Biochemist: The target is ribosome maturation factor RimP from Mycoplasmopsis californica, and the binder is a minibinder.
Target sequence: MLVQLFVIFKGVILNWTAFLKEKFGDVIIEAKESKTDGLFILDITVKYTNLDDIKTITEEINSQVDEKLFEPFDFVSIHSPGTKIDIAINDLDEYIGTDLLIKTHKNEYKTNEFKVKLLSVGDEEITCQWNQKGNIRKINLTKSNISSIKKYFKF
Starting binder sequence: SEERAASKFFLFYPADSPNPLDAMLEWLRSRLPEKFAGKSREEIVEALRKALAEAKASGIRDQEKLRERIVELVSEFLDQQ

The predicted pose of the binder on its target:
Amino acid sequence: MLVQLFVIFKGVILNWTAFLKEKFGDVIIEAKESKTDGLFILDITVKYTNLDDIKTITEEINSQVDEKLFEPFDFVSIHSPGTKIDIAINDLDEYIGTDLLIKTHKNEYKTNEFKVKLLSVGDEEITCQWNQKGNIRKINLTKSNISSIKKYFKF
Amino acid sequence: SEERAASKFFLFYPADSPNPLDAMLEWLRSRLPEKFAGKSREEIVEALRKALAEAKASGIRDQEKLRERIVELVSEFLDQQ
Repeated sequence: MLVQLFVIFKGVILNWTAFLKEKFGDVIIEAKESKTDGLFILDITVKYTNLDDIKTITEEINSQVDEKLFEPFDFVSIHSPGTKIDIAINDLDEYIGTDLLIKTHKNEYKTNEFKVKLLSVGDEEITCQWNQKGNIRKINLTKSNISSIKKYFKF
Repeated sequence: SEERAASKFFLFYPADSPNPLDAMLEWLRSRLPEKFAGKSREEIVEALRKALAEAKASGIRDQEKLRERIVELVSEFLDQQ
């Protein structure tokens, strides 16, 4: 049997990654089904990192895939891959001006998770712009207290 | 079987997110910041579920118009709670 026959059974896609890669090539990194809070979501990761290219591939998927195949899902999500999951603290100078998700070992400002924009990198602290529930602040986070740093895109 | 005039909403964005529902909720919060005040996650998700179902039945095929319609419907359903 052909590989395509194993990925489609009775109008249901069994392997979305294989199905989409066959139609669109290596622009598709991964496609997986997700159920969260009672919603069924098709979650597609594509190689593009800019909005215009992601919009274009979204339109191609919408036009070239039979919409009946999307029926099981409440919506389809199409997005860039993550950059490196973790950013080393010694590499932070390269990320000045970017949005980061920073987790800390011990609480600072009564929390240990920060969605921030990196403003500057000092010897012992970094300075970030933090939206604390609508309150925009400049804060300092202690480098030795940082447990992880990931690139974060606000959409 | 009967034909359905269904539209499928595509959320697209230039970032990775821990999960796609959180990305959808952040997108909606950016459009409706005042409507989310005082609402639980369950209330927002229920409004979203209703909005997605109604938008799907609407026959709107243009994704930009569908996007605007979903925001409008979520706002309306949050007001009805």
All structures and binding effects discussed here are predicted, and could be wrong. The first step is L11V, with the starting design as the parent. What does Leu11 do there?

Structural biologist: Leu11 sits in the binder's first strand. Its side chain lies against the target's Phe75, and its backbone pairs with the backbones of the target's Val76 and Ile78. L11V is predicted to leave binding about unchanged, so the parent stays as it was. Val11 keeps both backbone pairings and the Phe75 contact, and also reaches the target's Ser77 and Phe155. One greasy side chain replaces another, which probably explains the small effect.

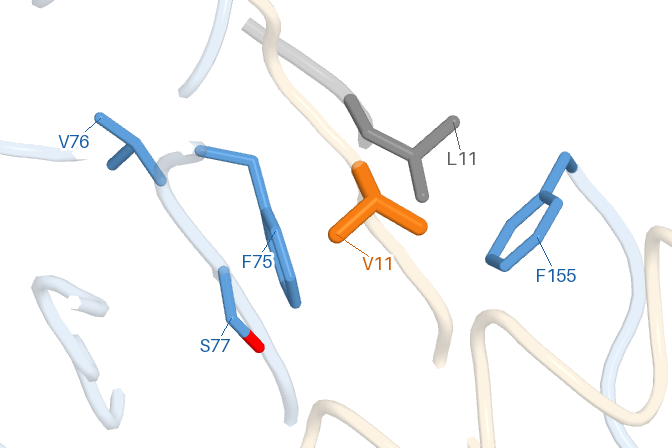
Close-up of L11V, with the old binder side chain in gray, the new one in orange and the target's Phe75, Val76, Ser77 and Phe155 in blue. Only one of the repeated predictions is pictured each time, with dashes for its possible hydrogen bonds; the text goes by what most predictions agree on, which may be fewer bonds.

Biochemist: Next is R41K, on the same parent. Arg41 is in the binder's second helix. Which target residue does it meet?

Structural biologist: It forms a salt bridge with the target's Asp37. R41K is expected to make no real difference to affinity, and the mutation is not carried forward. Lys41 forms the same salt bridge. Both side chains are positively charged, so either one can plausibly satisfy the aspartate.

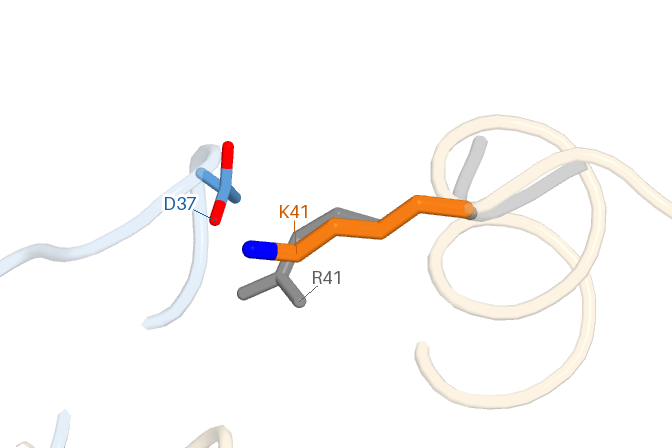
Close-up of R41K beside the target's Asp37.

Biochemist: The next step makes two mutations together, F10Y + P20N. What do the old residues touch?

Structural biologist: Phe10, in the loop before the first strand, is buried among the target's Thr58, Asn62, Phe70, Val76 and Ile78. Pro20, at the start of the first helix, rests on the target's Ile41 and Asp43. The pair is strongly disfavored by the calculation, and the parent is kept.

The binder shifts on the target. Tyr10 now lies on Phe75 and pairs through its backbone with Val76, while Asn20 hydrogen-bonds to the target's Asp43 and Ser77. Those new polar contacts evidently don't compensate. Tyrosine's added hydroxyl may suit a greasy pocket poorly, but with two mutations made at once, the blame can't be assigned.

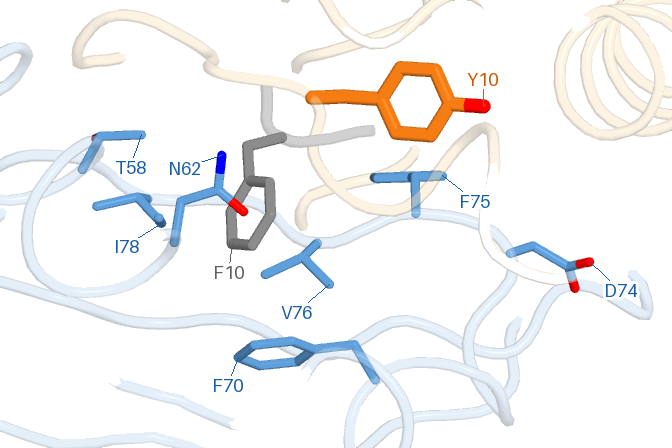
Close-up of F10Y with the target's Thr58, Asn62, Phe70, Asp74, Phe75, Val76 and Ile78.

Biochemist: Now P14S. Pro14 is in the first strand, so what is its role in the parent?

Structural biologist: It only packs against the target's Leu51. P14S is predicted to improve binding, and it is carried forward, so the new parent has Ser14.

Ser14 gives up the Leu51 contact and pairs through its backbone with the target's Ile78. The strand also settles differently: Phe10 takes over from Phe9 in pairing with the backbone of Val76, Phe9 moves onto the target's Phe70, and Leu11 reaches Thr58. Proline lacks the backbone N–H that serine has, so removing it probably makes strand pairing easier.

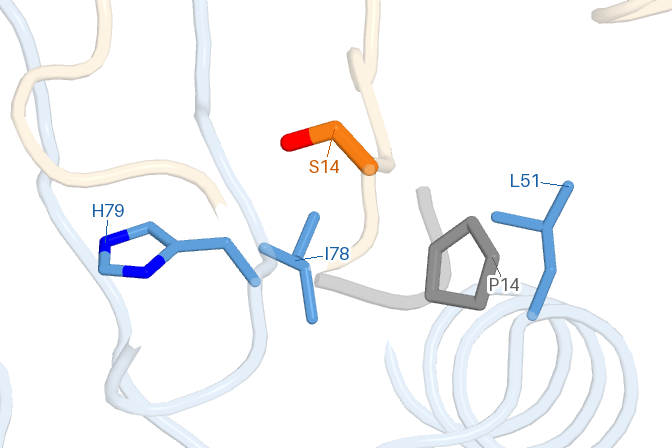
Close-up of P14S, with the old binder laid onto the new pose and the target's Leu51, Ile78 and His79 drawn.

Biochemist: On that parent, the next mutation is M24W. Met24 is in the first helix. What does it face?

Structural biologist: It packs on the target's Phe75. M24W is predicted to be very harmful, so Met24 stays.

Trp24 still touches Phe75, but the binder shifts around it. Phe10 loses its backbone pairing with Val76, and Leu11 loses Thr58. The likely reason is size: tryptophan is much bulkier than methionine, and the interface may have to move to make room.

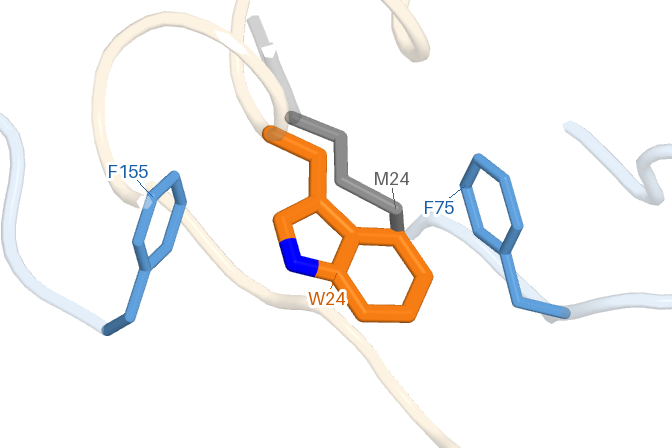
Close-up of M24W, with the old binder laid onto the new pose and the target's Phe75 and Phe155 drawn.

Biochemist: Next comes another double, R49A + R61Q. Where are these two arginines, and what do they contact?

Structural biologist: Arg49, in the second helix, lies along the target's Leu39. Arg61, in the loop after that helix, forms a salt bridge with the target's Glu67. Together, the mutations are predicted to be close to neutral, and neither is adopted.

Ala49 has only a faint contact with Leu39, and Gln61 has no lasting contact with the target. Losing the charge at position 61 removes the salt bridge, yet the prediction hardly changes. Perhaps neither arginine contributes much in this parent, though offsetting effects can't be excluded.

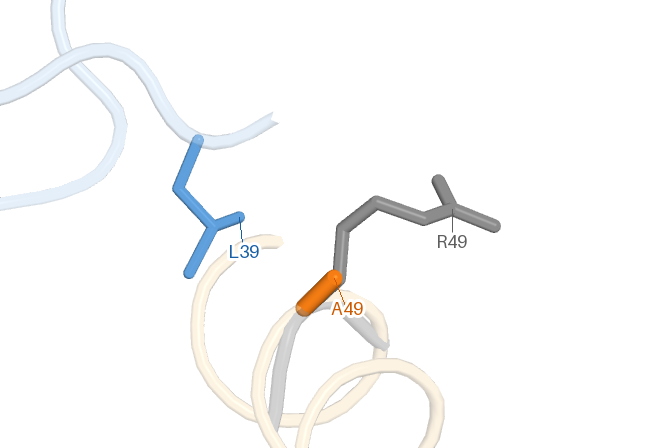
Close-up of R49A, with the old binder laid onto the new pose and the target's Leu39 drawn.

Biochemist: The next step is F12V, back in the first strand. What is Phe12 doing in the current parent?

Structural biologist: Its backbone pairs with the target's Val76 and Ile78. F12V is predicted to be roughly neutral, and the parent keeps Phe12.

The pose changes all the same. Val12 packs on the target's Ile54, Lys55 and Thr58, and Lys8 regains its contacts with Phe70 and Phe73. In exchange, Phe10 loses its backbone pairing with Val76, and Phe9 leaves Phe70. Valine is smaller but still greasy, so the gains and losses may roughly cancel.

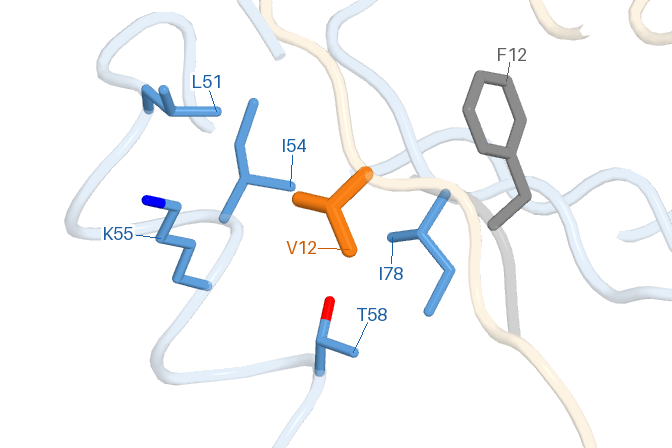
Close-up of F12V, with the old binder laid onto the new pose and the target's Leu51, Ile54, Lys55, Thr58 and Ile78 drawn.

Biochemist: L11F returns to position 11, now with Ser14 in the parent. What surrounds Leu11 this time?

Structural biologist: It sits among the target's Thr58, Asn62, Val76 and Ile78. L11F on its own is expected to leave affinity about where it was, and it is not carried forward.

Phe11 keeps all four neighbors and adds Phe70. The larger aromatic ring reaches further, but the extra contact doesn't register as a clear gain.

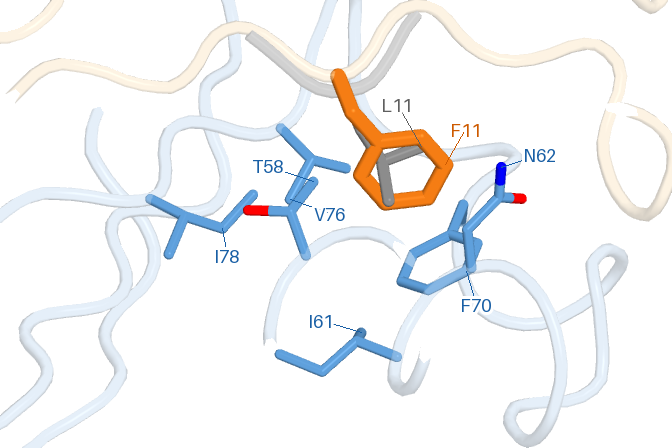
Close-up of L11F with the target's Thr58, Ile61, Asn62, Phe70, Val76 and Ile78.

Biochemist: Next is P20R, a single mutation at the start of the first helix. What does Pro20 touch in this parent?

Structural biologist: The target's Asp43 and Ser77. P20R is predicted to weaken binding, and Pro20 is retained.

On paper, Arg20 looks busier: it forms a salt bridge with Asp43, hydrogen-bonds to the target's His79 and still packs on Ser77. The contacts therefore don't explain the loss. One possibility is that holding a long, flexible, charged side chain in place costs more than the new bonds return.

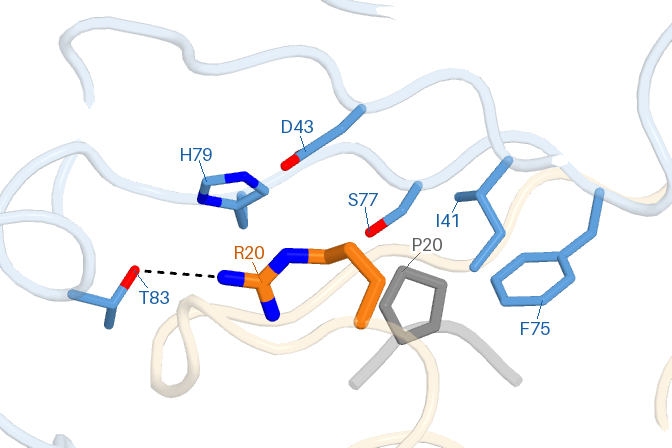
Close-up of P20R with the target's Ile41, Asp43, Phe75, Ser77, His79 and Thr83.

Biochemist: P18Q is just before that helix, in the loop. Does Pro18 have much of a contact to lose?

Structural biologist: Very little, only a light brush with the target's Lys84. P18Q is predicted to be harmless but no improvement, so the parent is unchanged. Gln18 has no stable contact with the target, while neighboring Ser17 picks up the target's Gly82. A side chain this loosely engaged probably has little influence either way.

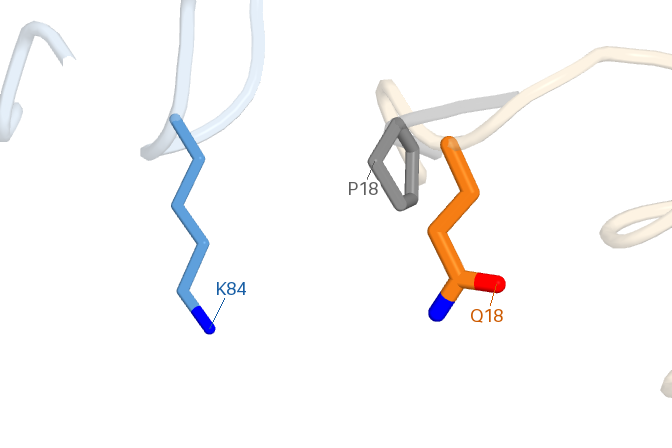
Close-up of P18Q with the target's Lys84.

Biochemist: The next step combines D16E + P20I. What do Asp16 and Pro20 do beforehand?

Structural biologist: Asp16, in the loop, hydrogen-bonds through its backbone to the target's Ser80. Pro20 again packs on Asp43 and Ser77. The combination is predicted to impair binding severely, and both original residues stay.

Glu16 loses the Ser80 bond and lies against the target's Lys151. Ile20 gains Phe75 and His79, but the binder shifts, and Phe12 loses its backbone pairing with Val76. That lost pairing may be part of the cost. Which mutation causes the shift can't be told from the pair.

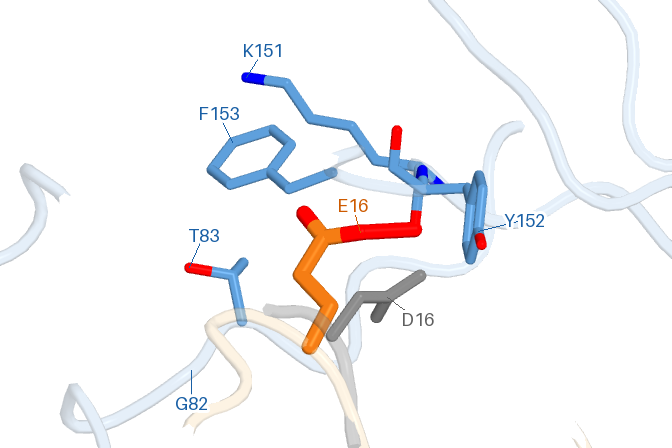
Close-up of D16E, with the old binder laid onto the new pose and the target's Gly82, Thr83, Lys151, Tyr152 and Phe153 drawn.

Biochemist: Q63H moves to the third helix. How close is Gln63 to the target?

Structural biologist: It just grazes the target's Asn62. Q63H is disfavored by the calculation, and Gln63 is kept.

His63 grazes Asn62 in the same way, and a few contacts even appear elsewhere, such as Leu11 on Phe70. Nothing in the contacts accounts for the loss, so the cause remains open.

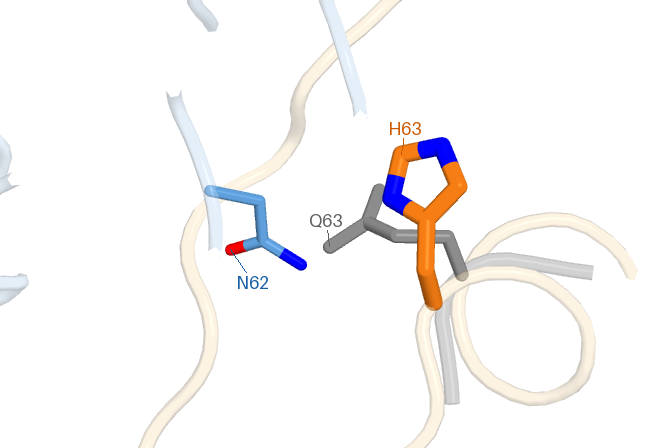
Close-up of Q63H with the target's Asn62.

Biochemist: Next is L52R, in the second helix. What does Leu52 rest on?

Structural biologist: The target's Phe75. L52R is expected to reduce affinity sharply, so the leucine stays.

Arg52 still touches Phe75 and hydrogen-bonds to the backbone of the target's Asp74. Nearby, Lys56 loses its hydrogen bond to the backbone of Phe73. A charged side chain is a poor replacement for a greasy one against a phenylalanine, which may outweigh the added bond.

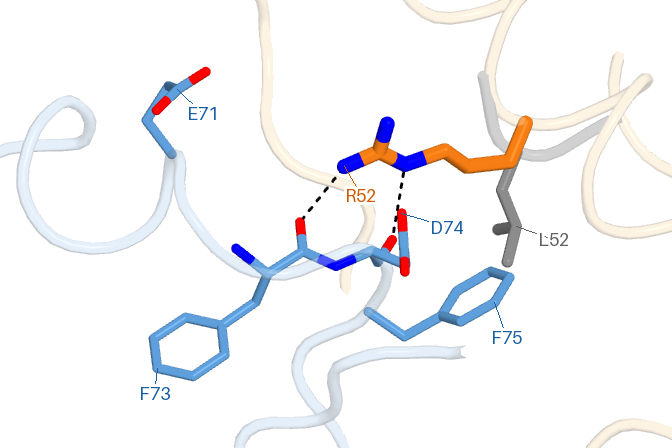
Close-up of L52R with the target's Glu71, Phe73, Asp74 and Phe75.

Biochemist: D16N + L52K touches both of those regions. What are the starting contacts?

Structural biologist: As before, Asp16 bonds through its backbone to Ser80, and Leu52 packs on Phe75. The pair is predicted to weaken binding, and neither mutation is adopted.

Asn16 keeps the Ser80 bond. Lys52 hydrogen-bonds to the backbone of Asp74 and stays on Phe75, but Lys56 again loses Phe73, and Phe10 loses its backbone pairing with Val76. Putting a charge at position 52 is a plausible culprit, given L52R, although this pair doesn't prove it.

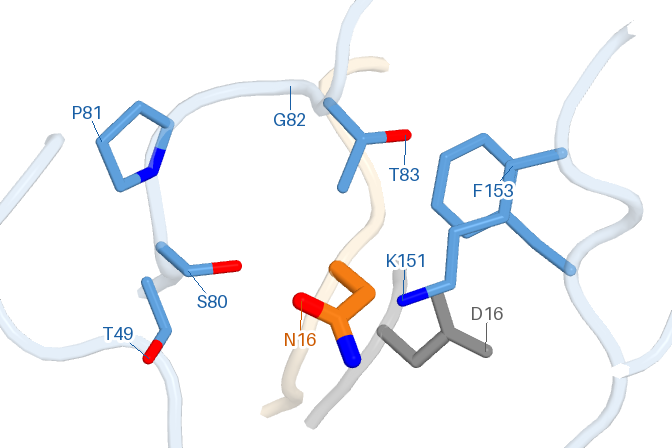
Close-up of D16N with the target's Thr49, Ser80, Pro81, Gly82, Thr83, Lys151 and Phe153.

Biochemist: R41H revisits the residue facing Asp37. Is the salt bridge still present in this parent?

Structural biologist: Yes, Arg41 still holds it. R41H barely moves the prediction, and the arginine remains. His41 exchanges the salt bridge for a hydrogen bond to Asp37. Keeping a polar partner for the aspartate may be enough here.

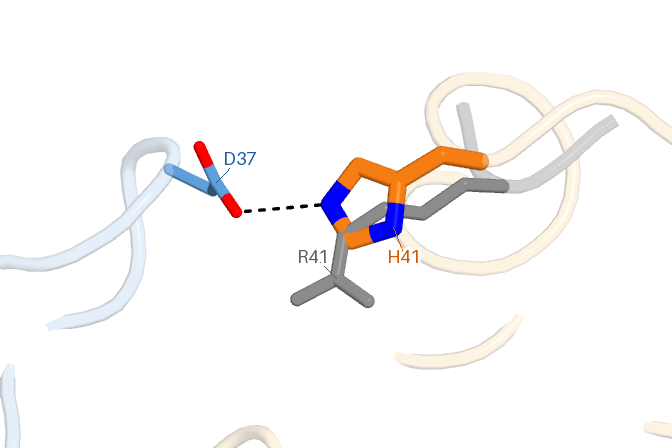
Close-up of R41H with the target's Asp37.

Biochemist: The next step pairs L11F + K56R. What do Leu11 and Lys56 contribute?

Structural biologist: Leu11 has its familiar neighbors: Thr58, Asn62, Val76 and Ile78. Lys56, in the second helix, hydrogen-bonds to the backbone of Phe73. Together, the mutations are predicted to strengthen binding, and both are carried forward.

Phe11 again adds Phe70. Arg56 bonds to the backbones of both Phe73 and Asp74, and the binder's Ser7 gains a hydrogen bond to Asn62. Since L11F alone was neutral on this same parent, the benefit probably needs Arg56, whose larger polar group can form more hydrogen bonds. K56R alone is untested, so the two may also depend on each other.

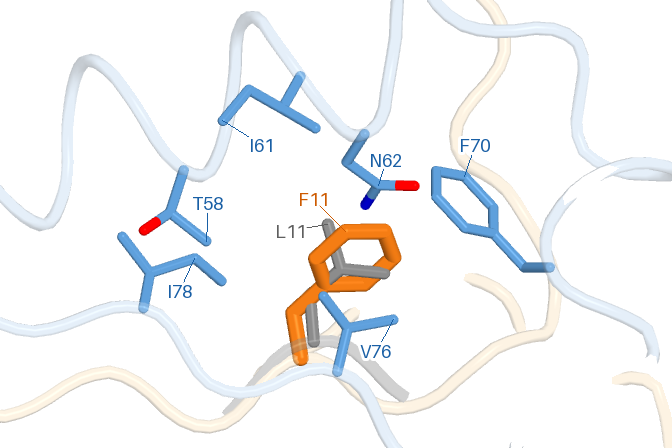
Close-up of L11F, made together with K56R, with the target's Thr58, Ile61, Asn62, Phe70, Val76 and Ile78.

Biochemist: Now R41Q + R56K, on the parent with Phe11 and Arg56. What is at stake?

Structural biologist: Arg41 has its salt bridge with Asp37, and Arg56 has its bonds to the backbones of Phe73 and Asp74. The pair is predicted to be harmful, and the parent keeps both arginines.

Gln41 retains a hydrogen bond to Asp37. Lys56 drops both backbone bonds for a salt bridge with the target's Glu71, and Ser7 loses its contacts with Asn62 and Glu67. The loss fits a useful role for Arg56, but the uncharged Gln41 may share the blame.

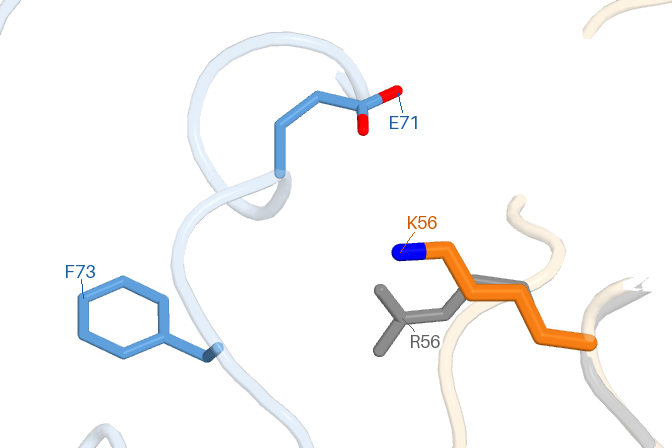
Close-up of R56K, with the old binder laid onto the new pose and the target's Glu71 and Phe73 drawn.

Biochemist: Which design is the overall best, then?

Structural biologist: The parent from the L11F + K56R step. It differs from the start by L11F, P14S and K56R, and is predicted to bind better than the starting design.
Final binder sequence: SEERAASKFFFFYSADSPNPLDAMLEWLRSRLPEKFAGKSREEIVEALRKALAEARASGIRDQEKLRERIVELVSEFLDQQ

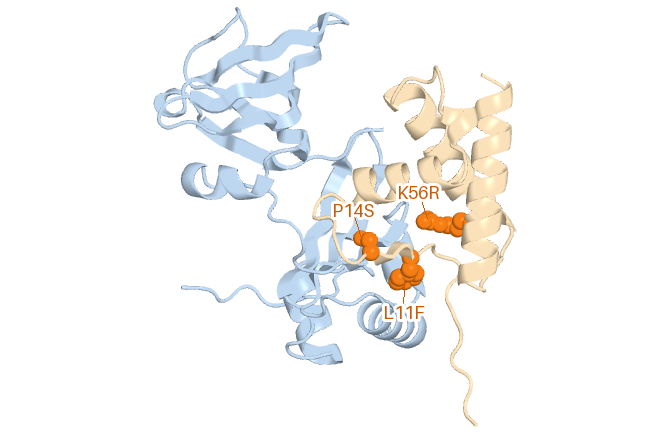
The whole final complex, with the target in pale blue, the binder in pale orange and the side chains that differ from the start as orange spheres.

Biochemist: What does this target want from a binder?

Structural biologist: The predictions favor a first strand that pairs by backbone with the target's Val76 and Ile78. Position 14 does better with serine than with proline. Position 11 wants a greasy side chain among Thr58, Asn62, Phe70, Val76 and Ile78; leucine, valine and phenylalanine all serve. Position 12 tolerates phenylalanine or valine.

Around the target's Phe75, the predictions favor leucine at 52 and methionine at 24. Arginine at 52 and tryptophan at 24 are costly, and lysine at 52 is suspect. At position 56, arginine looks best for reaching the backbones of Phe73 and Asp74, though it was only tested alongside other mutations. Position 41 should offer Asp37 a polar partner: arginine, lysine and histidine score alike, while glutamine is in doubt.

Proline at 20 is the safest choice. Arginine there is predicted to hurt, and asparagine and isoleucine appear only in pairs that fail. The broader caution is that added hydrogen bonds or salt bridges don't guarantee a gain, especially if they put charge against a greasy surface or come with a shift in the strand.